Redesigning an antibody Fv against PilT from Acidaminobacter

The target is the twitching motility protein PilT from Acidaminobacter, possibly only one domain of it. PilT proteins are best known as the ATPases that power retraction of type IV pili.

Target sequence: MFSLIAGNRGSGKTKTLIEMANERAKSSNGSSIFIDADKSHMYDLPHNVRYISTIELPLKTAEEFFGFVCGLMASDYDLENLYIDGIKKTMKGTEQDIYENVQRIEAFAEVNNVKVVATITCEEDEIPEALKKYIKA

The site combines a greasy surface with charged surroundings. Strand residues Met1 to Ala6 and Lys115 to Val117 lie beside a helix carrying Thr16, Glu19, Met20, Glu23 and Arg24. Glu106, Glu110, Glu124, Lys133 and Ile135 come from other helices, and Lys136 and Ala137 from the C-terminal tail.

The binder is an antibody Fv, numbered sequentially along each chain.

Starting design: VH: EVQLVESGGGLVQPGGSLRLSCAASGFTSTFGVYHWVRQAPGKGLEWVASIIPFMGFTYYADSVKGRFTISADTSKNTAYLQMNSLRAEDTAVYYCARDDLLTEFDYWGQGTLVTVSS VL: DIQMTQSPSSLSASVGDRVTITCRASQSIDNYLAWYQQKPGKAPKLLIYSASRLQSGVPSRFSGSRSGTDFTLTISSLQPEDFATYYCQQIYSTPYTFGQGTKVEIK

Co-folded model of the target and the binder:
């Protein structure tokens, strides 16, 4: 499954994602991974949530990011939760490339029973039509 | 033991107002999304409104826009539906439903009856 | 708005019968479809989510499938407690529309 948390810069999206990761870590039987586009949040997460910063990874395209995520899911059969802070920063490429990459991640996460939650910086009325289904309301 | 309990239904004249409450208890997640779904007597289900409290987003059916306001108080685990300018066609049982992020409407209350009649 | 066309509107069947209920979406909704059971005087109960996934505690005789914009709820061997009205709902985009419902009567 794939869900998006949307809001303006400063609306608390990252804080919400971190709180969700902390809350689920208390009840999760599987492993959890938090992917960040920088390093500012490493110490805000519980020790049983693996933190990965894409700053130090040689990922330059949305396709490369998808391959990386597939590798994480394939290498950890106990992966239950995947958190992605800032899909525009982590995936790179055109807006269309990012939207297609989200759909590919959703499809692969469904096959592997991984729950994906990601953040996107945008106004509610600026949410791309292709992504509105992930705002689950 | 998770539970949703609706309250605030009753008989009201056209043009009147009612406020429905949906009290949630026993949920371990604080990231619930709340929905109101109504069912007119002998009719099918109709989605009315939804709120995502942790994003601040609200959504309404066209039939209730401008008349109904959905809200939530996360500190009380309670959602509300303020219904103004009520009409006869608003007569229904009003169900509260909740999903936790990444799930469907998987928890429902018992419903509360709203009757709008002269 | 996405229209959900549910059929049949009612049916009668015997215990042990295979029952099939269909919903068609007026546009693509991917797998964002749920099936609910509602008994008289009760709230709806979720049976199937994501078009084909069985909700916890729901008997395995219930199943869901998708072909394009056509969705099917199947009860493989109808039981007396399956007397109810069944609804599909799309959760792809607001308004989150329901089908008209299918009343299943047991002879």
């Amino acid at each position: 499954m794939f869900s998006l948390i949307a809001g303006n810069r400063g609306s608390g999206k990252t804080k919400t994602l971190i709180e969700m990761a902390n809350e689920r870590a208390k009840s999760s039987n599987g492993s959890s991974i938090f992917i960040d586009a920088d390093k500012s949040h490493m110490y805000d997460l519980p020790h049983n949530v693996r933190y990965i910063s894409t700053i130090e990874l040689p990922l330059k395209t949305a396709e490369e990011f998808f391959g990386f995520v597939c590798g994480l899911m394939a290498s950890d059969y106990d992966l239950e939760n995947l958190y992605i802070d800032g899909i525009k920063k982590t995936m790179k490429g055109t807006e269309q490339d990012i939207y297609e990459n989200v759909q590919r991640i959703e499809a692969f996460a469904e096959v592997n029973n991984v729950k994906v939650v990601a953040t996107i910086t945008c106004e509610e009325d600026e949410i791309p039509e292709a992504l509105k289904k992930y705002i689950k309301a | 033991e998770v539970q949703l309990v609706e309250s605030g239904g009753g008989l009201v004249q056209p043009g009147g107002s009612l406020r429905l409450s949906c009290a949630a208890s026993g949920f371990t997640s604080t990231f619930g999304v709340y929905h109101w779904v109504r069912q007119a007597p002998g009719k099918g289900l109709e989605w009315v409104a939804s709120i995502i409290p942790f994003m601040g987003f609200t959504y309404y059916a066209d039939s209730v826009k401008g008349r109904f306001t959905i809200s939530a108080d996360t500190s009380k685990n309670t959602a509300y539906l303020q219904m103004n300018s009520l009409r006869a066609e608003d007569t229904a049982v009003y169900y509260c439903a909740r999903d936790d992020l990444l799930t469907e409407f998987d928890y429902w209350g018992q419903g509360t009856l709203v009757t709008v009649s002269s | 708005d996405i229209q959900m066309t549910q059929s049949p509107s009612s049916l009668s069947a015997s215990v042990g019968d295979r029952v099939t209920i269909t919903c068609r979406a007026s546009q693509s909704i991917d797998n964002y479809l749920a099936w609910y059971q509602q008994k008289p005087g009760k709230a709806p109960k979720l049976l199937i989510y994501s078009a084909s996934r069985l909700q916890s505690g729901v008997p395995s005789r219930f199943s869901g499938s998708r072909s394009g914009t056509d969705f099917t709820l199947t009860i493989s061997s109808l039981q007396p407690e399956d007397f109810a009205t069944y609804y599909c709902q799309q959760i792809y985009s607001t308004p989150y529309t329901f089908g008209q419902g299918t009343k299943v009567e047991i002879k």

In its modelled complex, the heavy chain covered the greasy surface and the Glu23 helix, while the light chain reached Glu106, Glu110 and Lys133. Every structure here is computed, and each judgement on binding comes from a prediction model's confidence in the interface, not from an experiment.

1. The first variant joined three heavy-chain swaps, M55V/F57Y/L102Q. In CDR-H2, Met55 packed on target Ile5, and Phe57 on Ala6, Glu124, Ile127 and Ile135. In CDR-H3, Leu102 covered Met1, Phe2, Ser3, Lys115 and Val117. The combination was predicted to diminish binding greatly, and the model placed it too uncertainly for new contacts to be read. Polar Gln102 probably suits that greasy surface poorly, but the three effects cannot be separated.

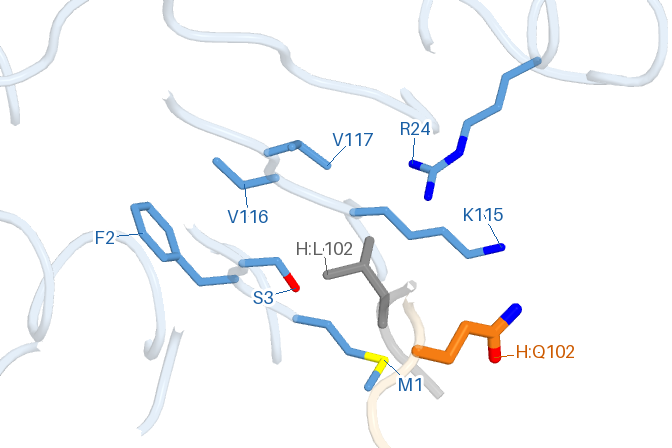
Close-up of heavy-chain L102Q laid onto the earlier design's pose, with the old side chain gray, the new one orange and target residues Met1, Phe2, Ser3, Arg24, Lys115, Val116 and Val117 blue. Throughout, dashed lines are the polar contacts of just the one model drawn; the text follows the consensus of the predictions, so the two can differ.

2. Next came heavy-chain V33D, in CDR-H1. Val33 had no steady contact with the target. The swap was predicted to diminish binding greatly, again without a reliable pose. The likely problem is a negative charge where a small, greasy side chain had been, though no contact shows this directly.

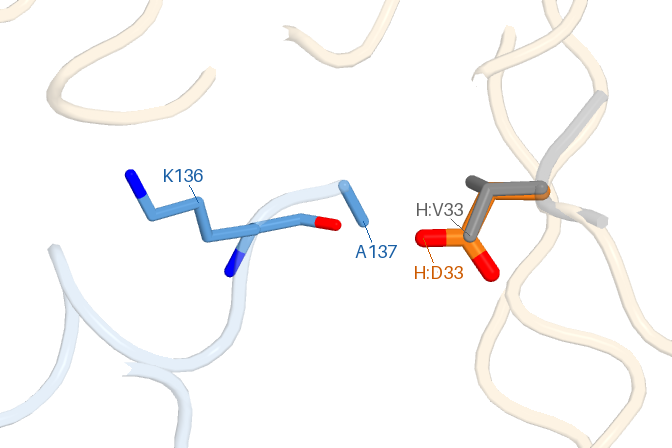
Close-up of heavy-chain V33D laid onto the earlier design's pose, with target residues Lys136 and Ala137.

3. This variant combined heavy-chain T30S/L101P with light-chain R53N. Thr30 hydrogen-bonded to Glu23 through both backbone and side chain; Leu101 packed on Ser3, Met20 and Val117, with a backbone hydrogen bond to Arg24. In CDR-L2, Arg53 formed a salt bridge with Glu110 and also hydrogen-bonded to Asn113. Together the swaps were predicted to diminish binding greatly, and the pose was not dependable. Neutral Asn53 cannot keep the salt bridge, a plausible part of the loss, but the share of each swap is unknown.

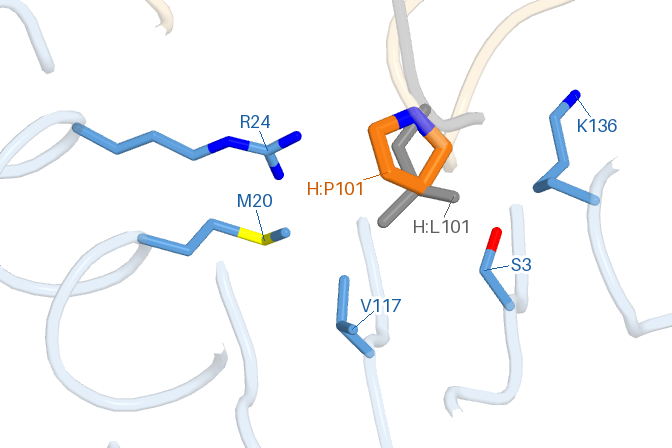
Close-up of heavy-chain L101P, with target residues Ser3, Met20, Arg24, Val117 and Lys136.

4. Heavy-chain S29N/Y59L came with light-chain Y96R. All three old residues sat at the margins: Ser29 brushed Glu23, Tyr59 grazed Glu124 and Ile135, and Tyr96 in CDR-L3 lightly met Lys136. Binding was predicted to be greatly diminished, with no trustworthy placement of the new side chains. Arg96 would bring positive charge near a lysine, which may have hurt, but the other two swaps could matter as much.

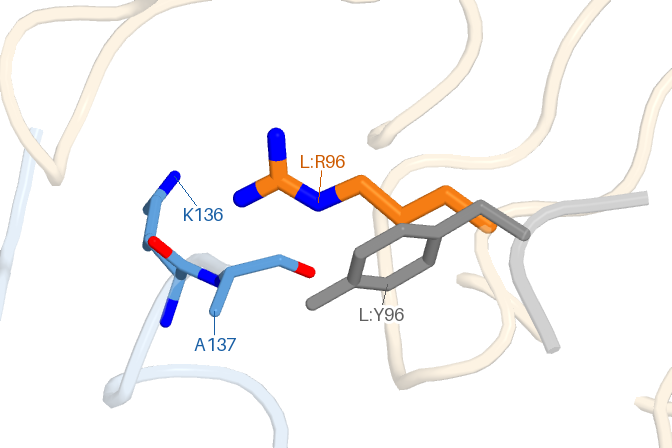
Close-up of light-chain Y96R laid onto the earlier design's pose, with target residues Lys136 and Ala137.

5. Heavy-chain F57W was tried alone. Phe57 still filled the surface formed by Ala6, Glu124, Ile127 and Ile135. The swap was predicted to diminish binding greatly, and the model could not settle on a pose. Tryptophan is also aromatic but larger, so it may simply be too bulky here.

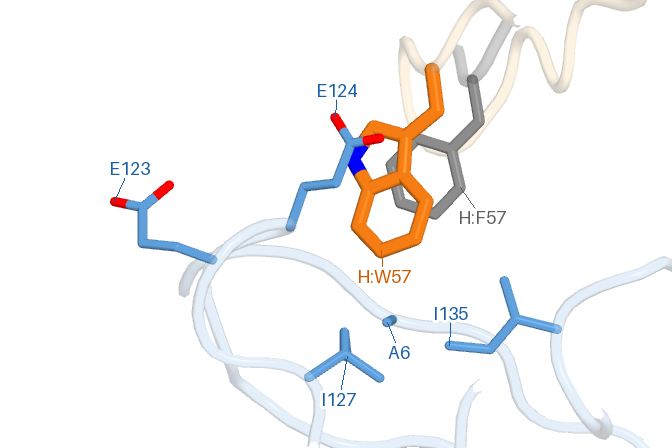
Close-up of heavy-chain F57W, with target residues Ala6, Glu123, Glu124, Ile127 and Ile135.

6. Heavy-chain D99N changed the first of two neighboring aspartates in CDR-H3, a residue with no steady target contact. This swap was predicted to boost binding greatly, and it became the running best. Asn99 made only faint contact with Lys136 and Ala137. It removes a negative charge, but those contacts do not explain so large a gain.

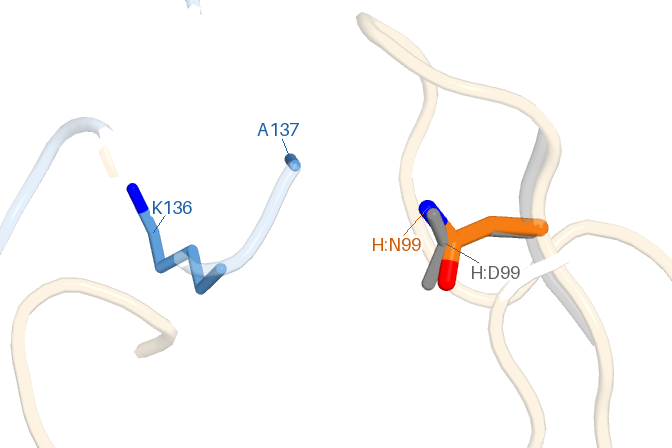
Close-up of heavy-chain D99N, with target residues Lys136 and Ala137.

7. On that background, heavy-chain M55I replaced the methionine packed on Ile5. It was predicted to diminish binding greatly, and no pose could be relied on. Isoleucine is greasy too, so polarity is not the issue; its branched, shorter side chain may fit less well.

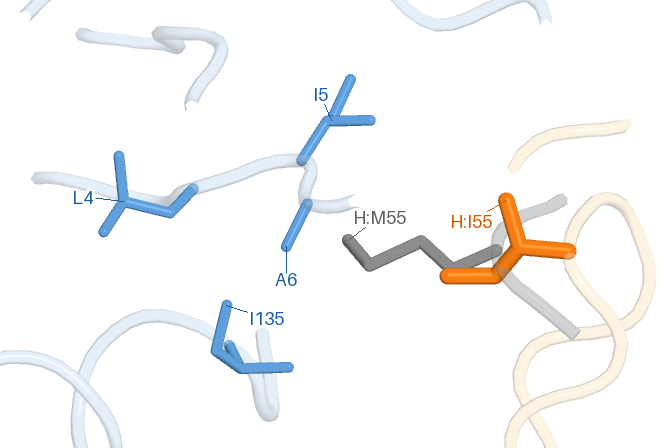
Close-up of heavy-chain M55I laid onto the earlier design's pose, with target residues Leu4, Ile5, Ala6 and Ile135.

8. Light-chain I91Y lay in CDR-L3, where Ile91 packed on Lys136 and hydrogen-bonded to it through its backbone. The swap was predicted to leave binding essentially unchanged, so the running best stood. Tyr91 met Lys136 only lightly, while heavy-chain Leu101 gained packing on Ile5 and Leu102 on Val117. Those gains may have offset the loss.

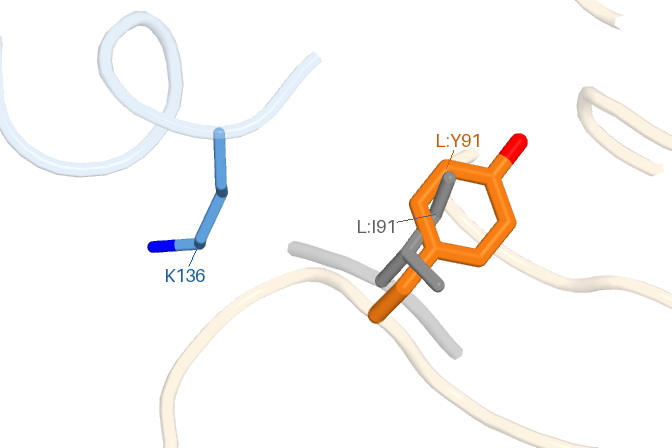
Close-up of light-chain I91Y, with target residue Lys136.

9. Heavy-chain M55L returned to the CDR-H2 methionine and its packing on Ile5. It, too, was predicted to diminish binding greatly, without a usable pose. Leucine is close to methionine in size and greasiness, so the known contacts do not account for the size of the drop.

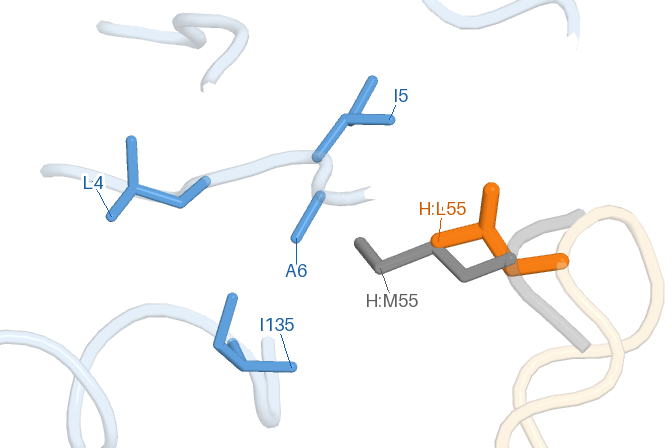
Close-up of heavy-chain M55L laid onto the earlier design's pose, with target residues Leu4, Ile5, Ala6 and Ile135.

10. Heavy-chain T30K/L101I was joined with light-chain I91S. Thr30 hydrogen-bonded to Glu23, Leu101 packed on Ser3, Met20 and Val117, and Ile91 engaged Lys136. Together the swaps were predicted to boost binding, and all three were carried forward. Lys30 kept the backbone bond to Glu23 and added a salt bridge with Glu19, a natural match of opposite charges. Ile101 packed on Ser3, Ile5 and Met20, whereas Ser91 had no steady contact. The gain belongs to the set, not to any one swap.

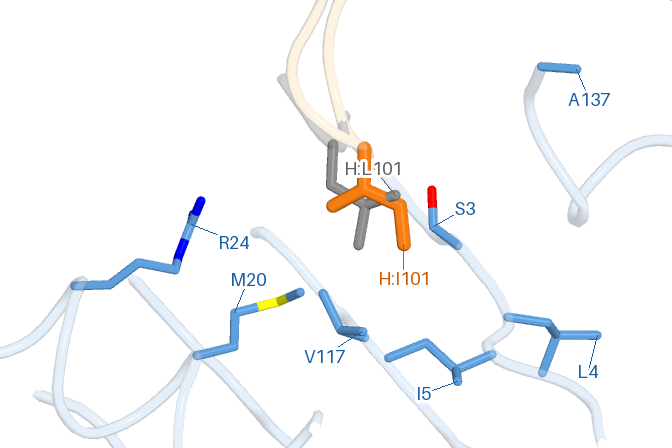
Close-up of heavy-chain L101I, with target residues Ser3, Leu4, Ile5, Met20, Arg24, Val117 and Ala137.

11. Three heavy-chain swaps followed, F31W/I52V/Y59D. Phe31 in CDR-H1 packed on Thr16, Glu19, Met20 and Glu23; Ile52 and Tyr59 in CDR-H2 both rested on Ala137. The variant was predicted to diminish binding greatly, with no firm pose. Asp59 would put a negative charge in the neighborhood of Glu124, a likely handicap, but the blame cannot be divided.

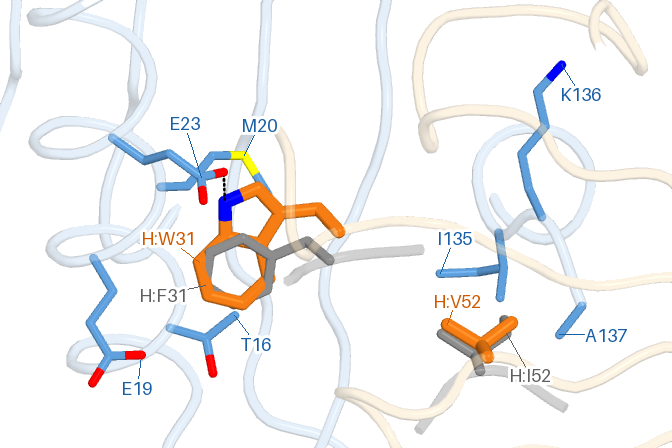
Close-up of heavy-chain F31W and I52V, with target residues Thr16, Glu19, Met20, Glu23, Ile135, Lys136 and Ala137.

12. Heavy-chain L102F acted on the CDR-H3 leucine covering Met1, Phe2, Ser3, Lys115 and Val117. It was predicted to boost binding and became the running best. Phe102 kept all those contacts and added Arg24, while Tyr59 now hydrogen-bonded to and packed on Glu124. The larger aromatic ring probably covers this greasy surface more fully.

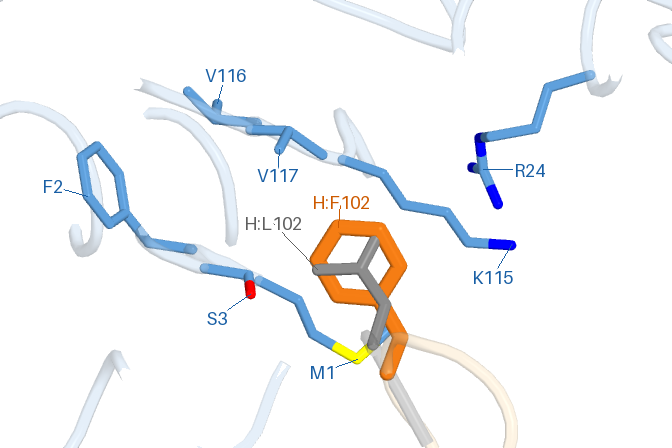
Close-up of heavy-chain L102F, with target residues Met1, Phe2, Ser3, Arg24, Lys115, Val116 and Val117.

13. Heavy-chain K30R/M55I/F57G touched three contact residues: Lys30, bridged to Glu19; Met55, on Ile5; and Phe57, on Ala6, Glu124, Ile127 and Ile135. The combination was predicted to diminish binding greatly. Arg30 kept the salt bridge, but Ile55 merely grazed Ile5, Gly57 touched nothing steadily, and Tyr59 let go of Glu124. Glycine has no side chain to fill the space left by Phe57, probably a major cost, though the swaps were not tested apart on this background.

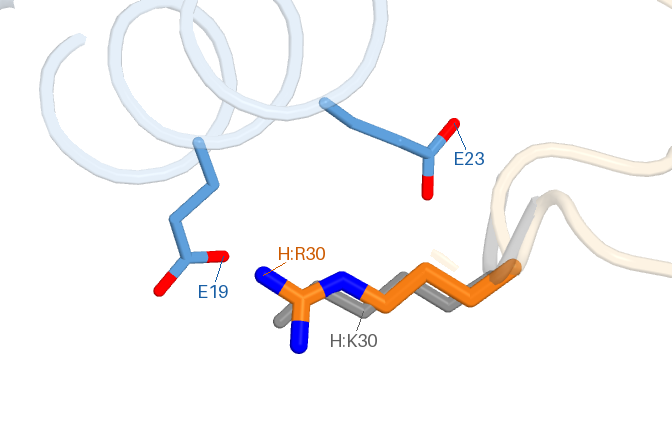
Close-up of heavy-chain K30R, with target residues Glu19 and Glu23.

14. Heavy-chain F31V tested the CDR-H1 phenylalanine alone, with its packing on Thr16, Glu19, Met20 and Glu23. It was predicted to diminish binding greatly. Val31 kept only Met20, and Lys30 lost its salt bridge with Glu19; new packing by Phe54, Met55 and light-chain Ser91 did not make up for this. Valine is probably too small to cover the helix.

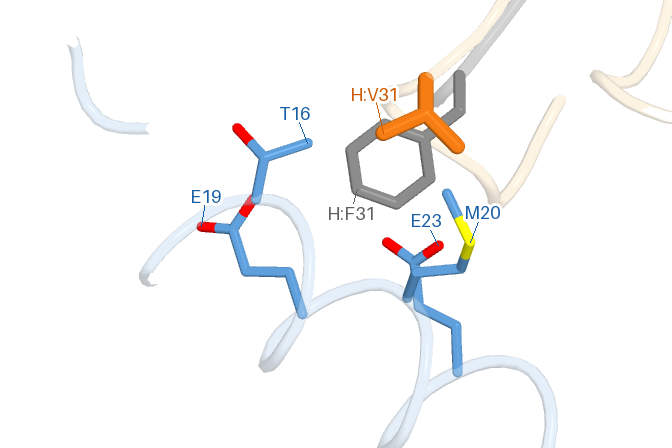
Close-up of heavy-chain F31V, with target residues Thr16, Glu19, Met20 and Glu23.

15. Light-chain S91Y replaced a serine that only skimmed Lys136. It was predicted to diminish binding. Tyr91 touched Lys136 just as lightly, while heavy-chain Tyr59 lost its hold on Glu124. The bulkier side chain may have disturbed the arrangement without earning a contact of its own.

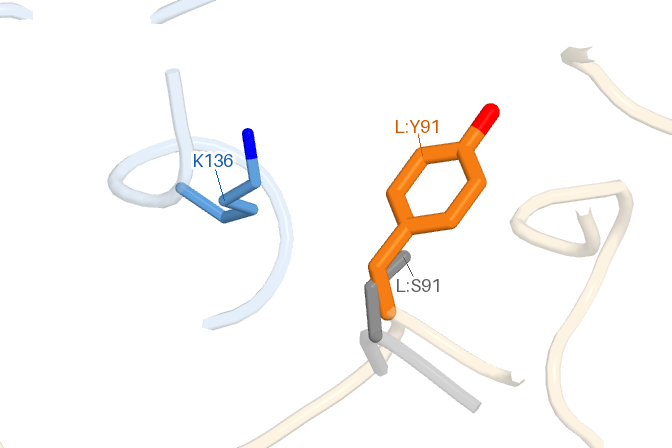
Close-up of light-chain S91Y, with target residue Lys136.

16. Heavy-chain I101Y altered the CDR-H3 isoleucine packed on Met20 and Val117. It was predicted to diminish binding, despite new contacts: Tyr101 packed on Ser3, Leu4 and Lys136, and its side chain hydrogen-bonded to the backbone of Leu4 and Tyr134. Meanwhile Phe102 lost Phe2, and Tyr59 lost Glu124. The larger, more polar residue probably gained its contacts at its neighbors' expense.

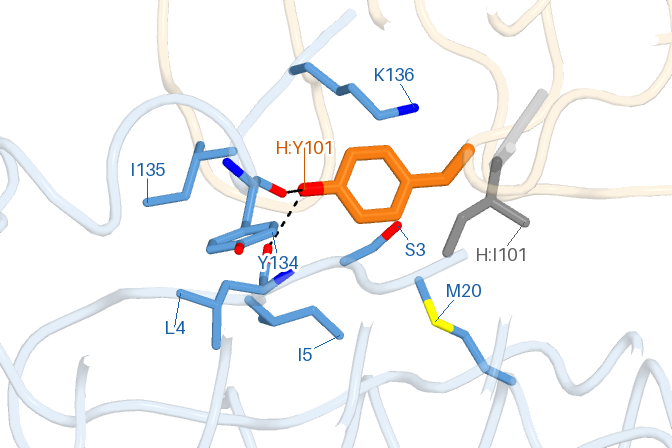
Close-up of heavy-chain I101Y, with target residues Ser3, Leu4, Ile5, Met20, Tyr134, Ile135 and Lys136.

The overall best design was therefore the L102F variant, carrying heavy-chain T30K/D99N/L101I/L102F and light-chain I91S. It was predicted to bind far better than the starting design.

Final design: VH: EVQLVESGGGLVQPGGSLRLSCAASGFTSKFGVYHWVRQAPGKGLEWVASIIPFMGFTYYADSVKGRFTISADTSKNTAYLQMNSLRAEDTAVYYCARNDIFTEFDYWGQGTLVTVSS VL: DIQMTQSPSSLSASVGDRVTITCRASQSIDNYLAWYQQKPGKAPKLLIYSASRLQSGVPSRFSGSRSGTDFTLTISSLQPEDFATYYCQQSYSTPYTFGQGTKVEIK

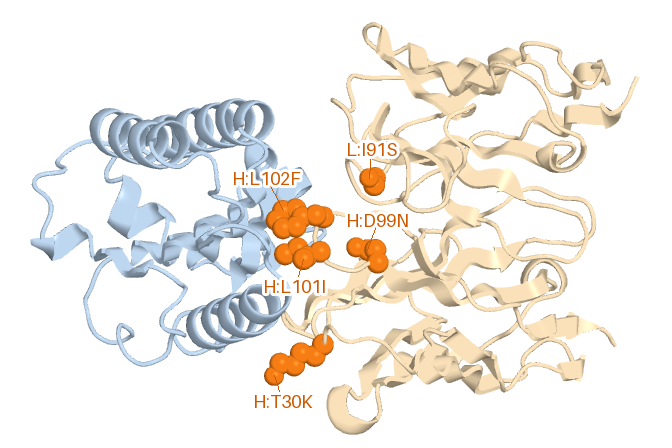
The whole final complex, with the target pale blue, the binder pale orange and the side chains that differ from the start shown as orange spheres.

What this target wants, as far as the predictions show, is a greasy heavy-chain core ringed by well-matched charges. They favor phenylalanine at heavy-chain 102, over Met1, Phe2 and Val117; phenylalanine at 31, against the Met20 helix; and phenylalanine at 57, near Ile127 and Ile135, where tyrosine, tryptophan and glycine all appeared in losing variants. Methionine at 55 is best kept: valine, isoleucine and leucine never helped, for reasons the contacts leave unclear. At 101, a medium-sized greasy residue looks safer than tyrosine, and proline featured only in a losing combination.

Around that core, lysine at heavy-chain 30 suits Glu19 and Glu23, though its benefit was never isolated. Light-chain Asp30 pairs with Lys133 and Arg53 with Glu110, and both seem worth keeping. Tyr59 is a useful partner for Glu124. Asparagine at 99 carried a large predicted gain that remains unexplained. Light-chain 91 appears to need little; serine served in the best design, and tyrosine there brought no benefit.

The predictions advise against an acidic residue at heavy-chain 33, and against shrinking Phe31 or enlarging Phe57. They also give reason for caution, though only from combined swaps, about a polar residue at 102, an acid at 59 near Glu124, or added positive charge at light-chain 96 near Lys136.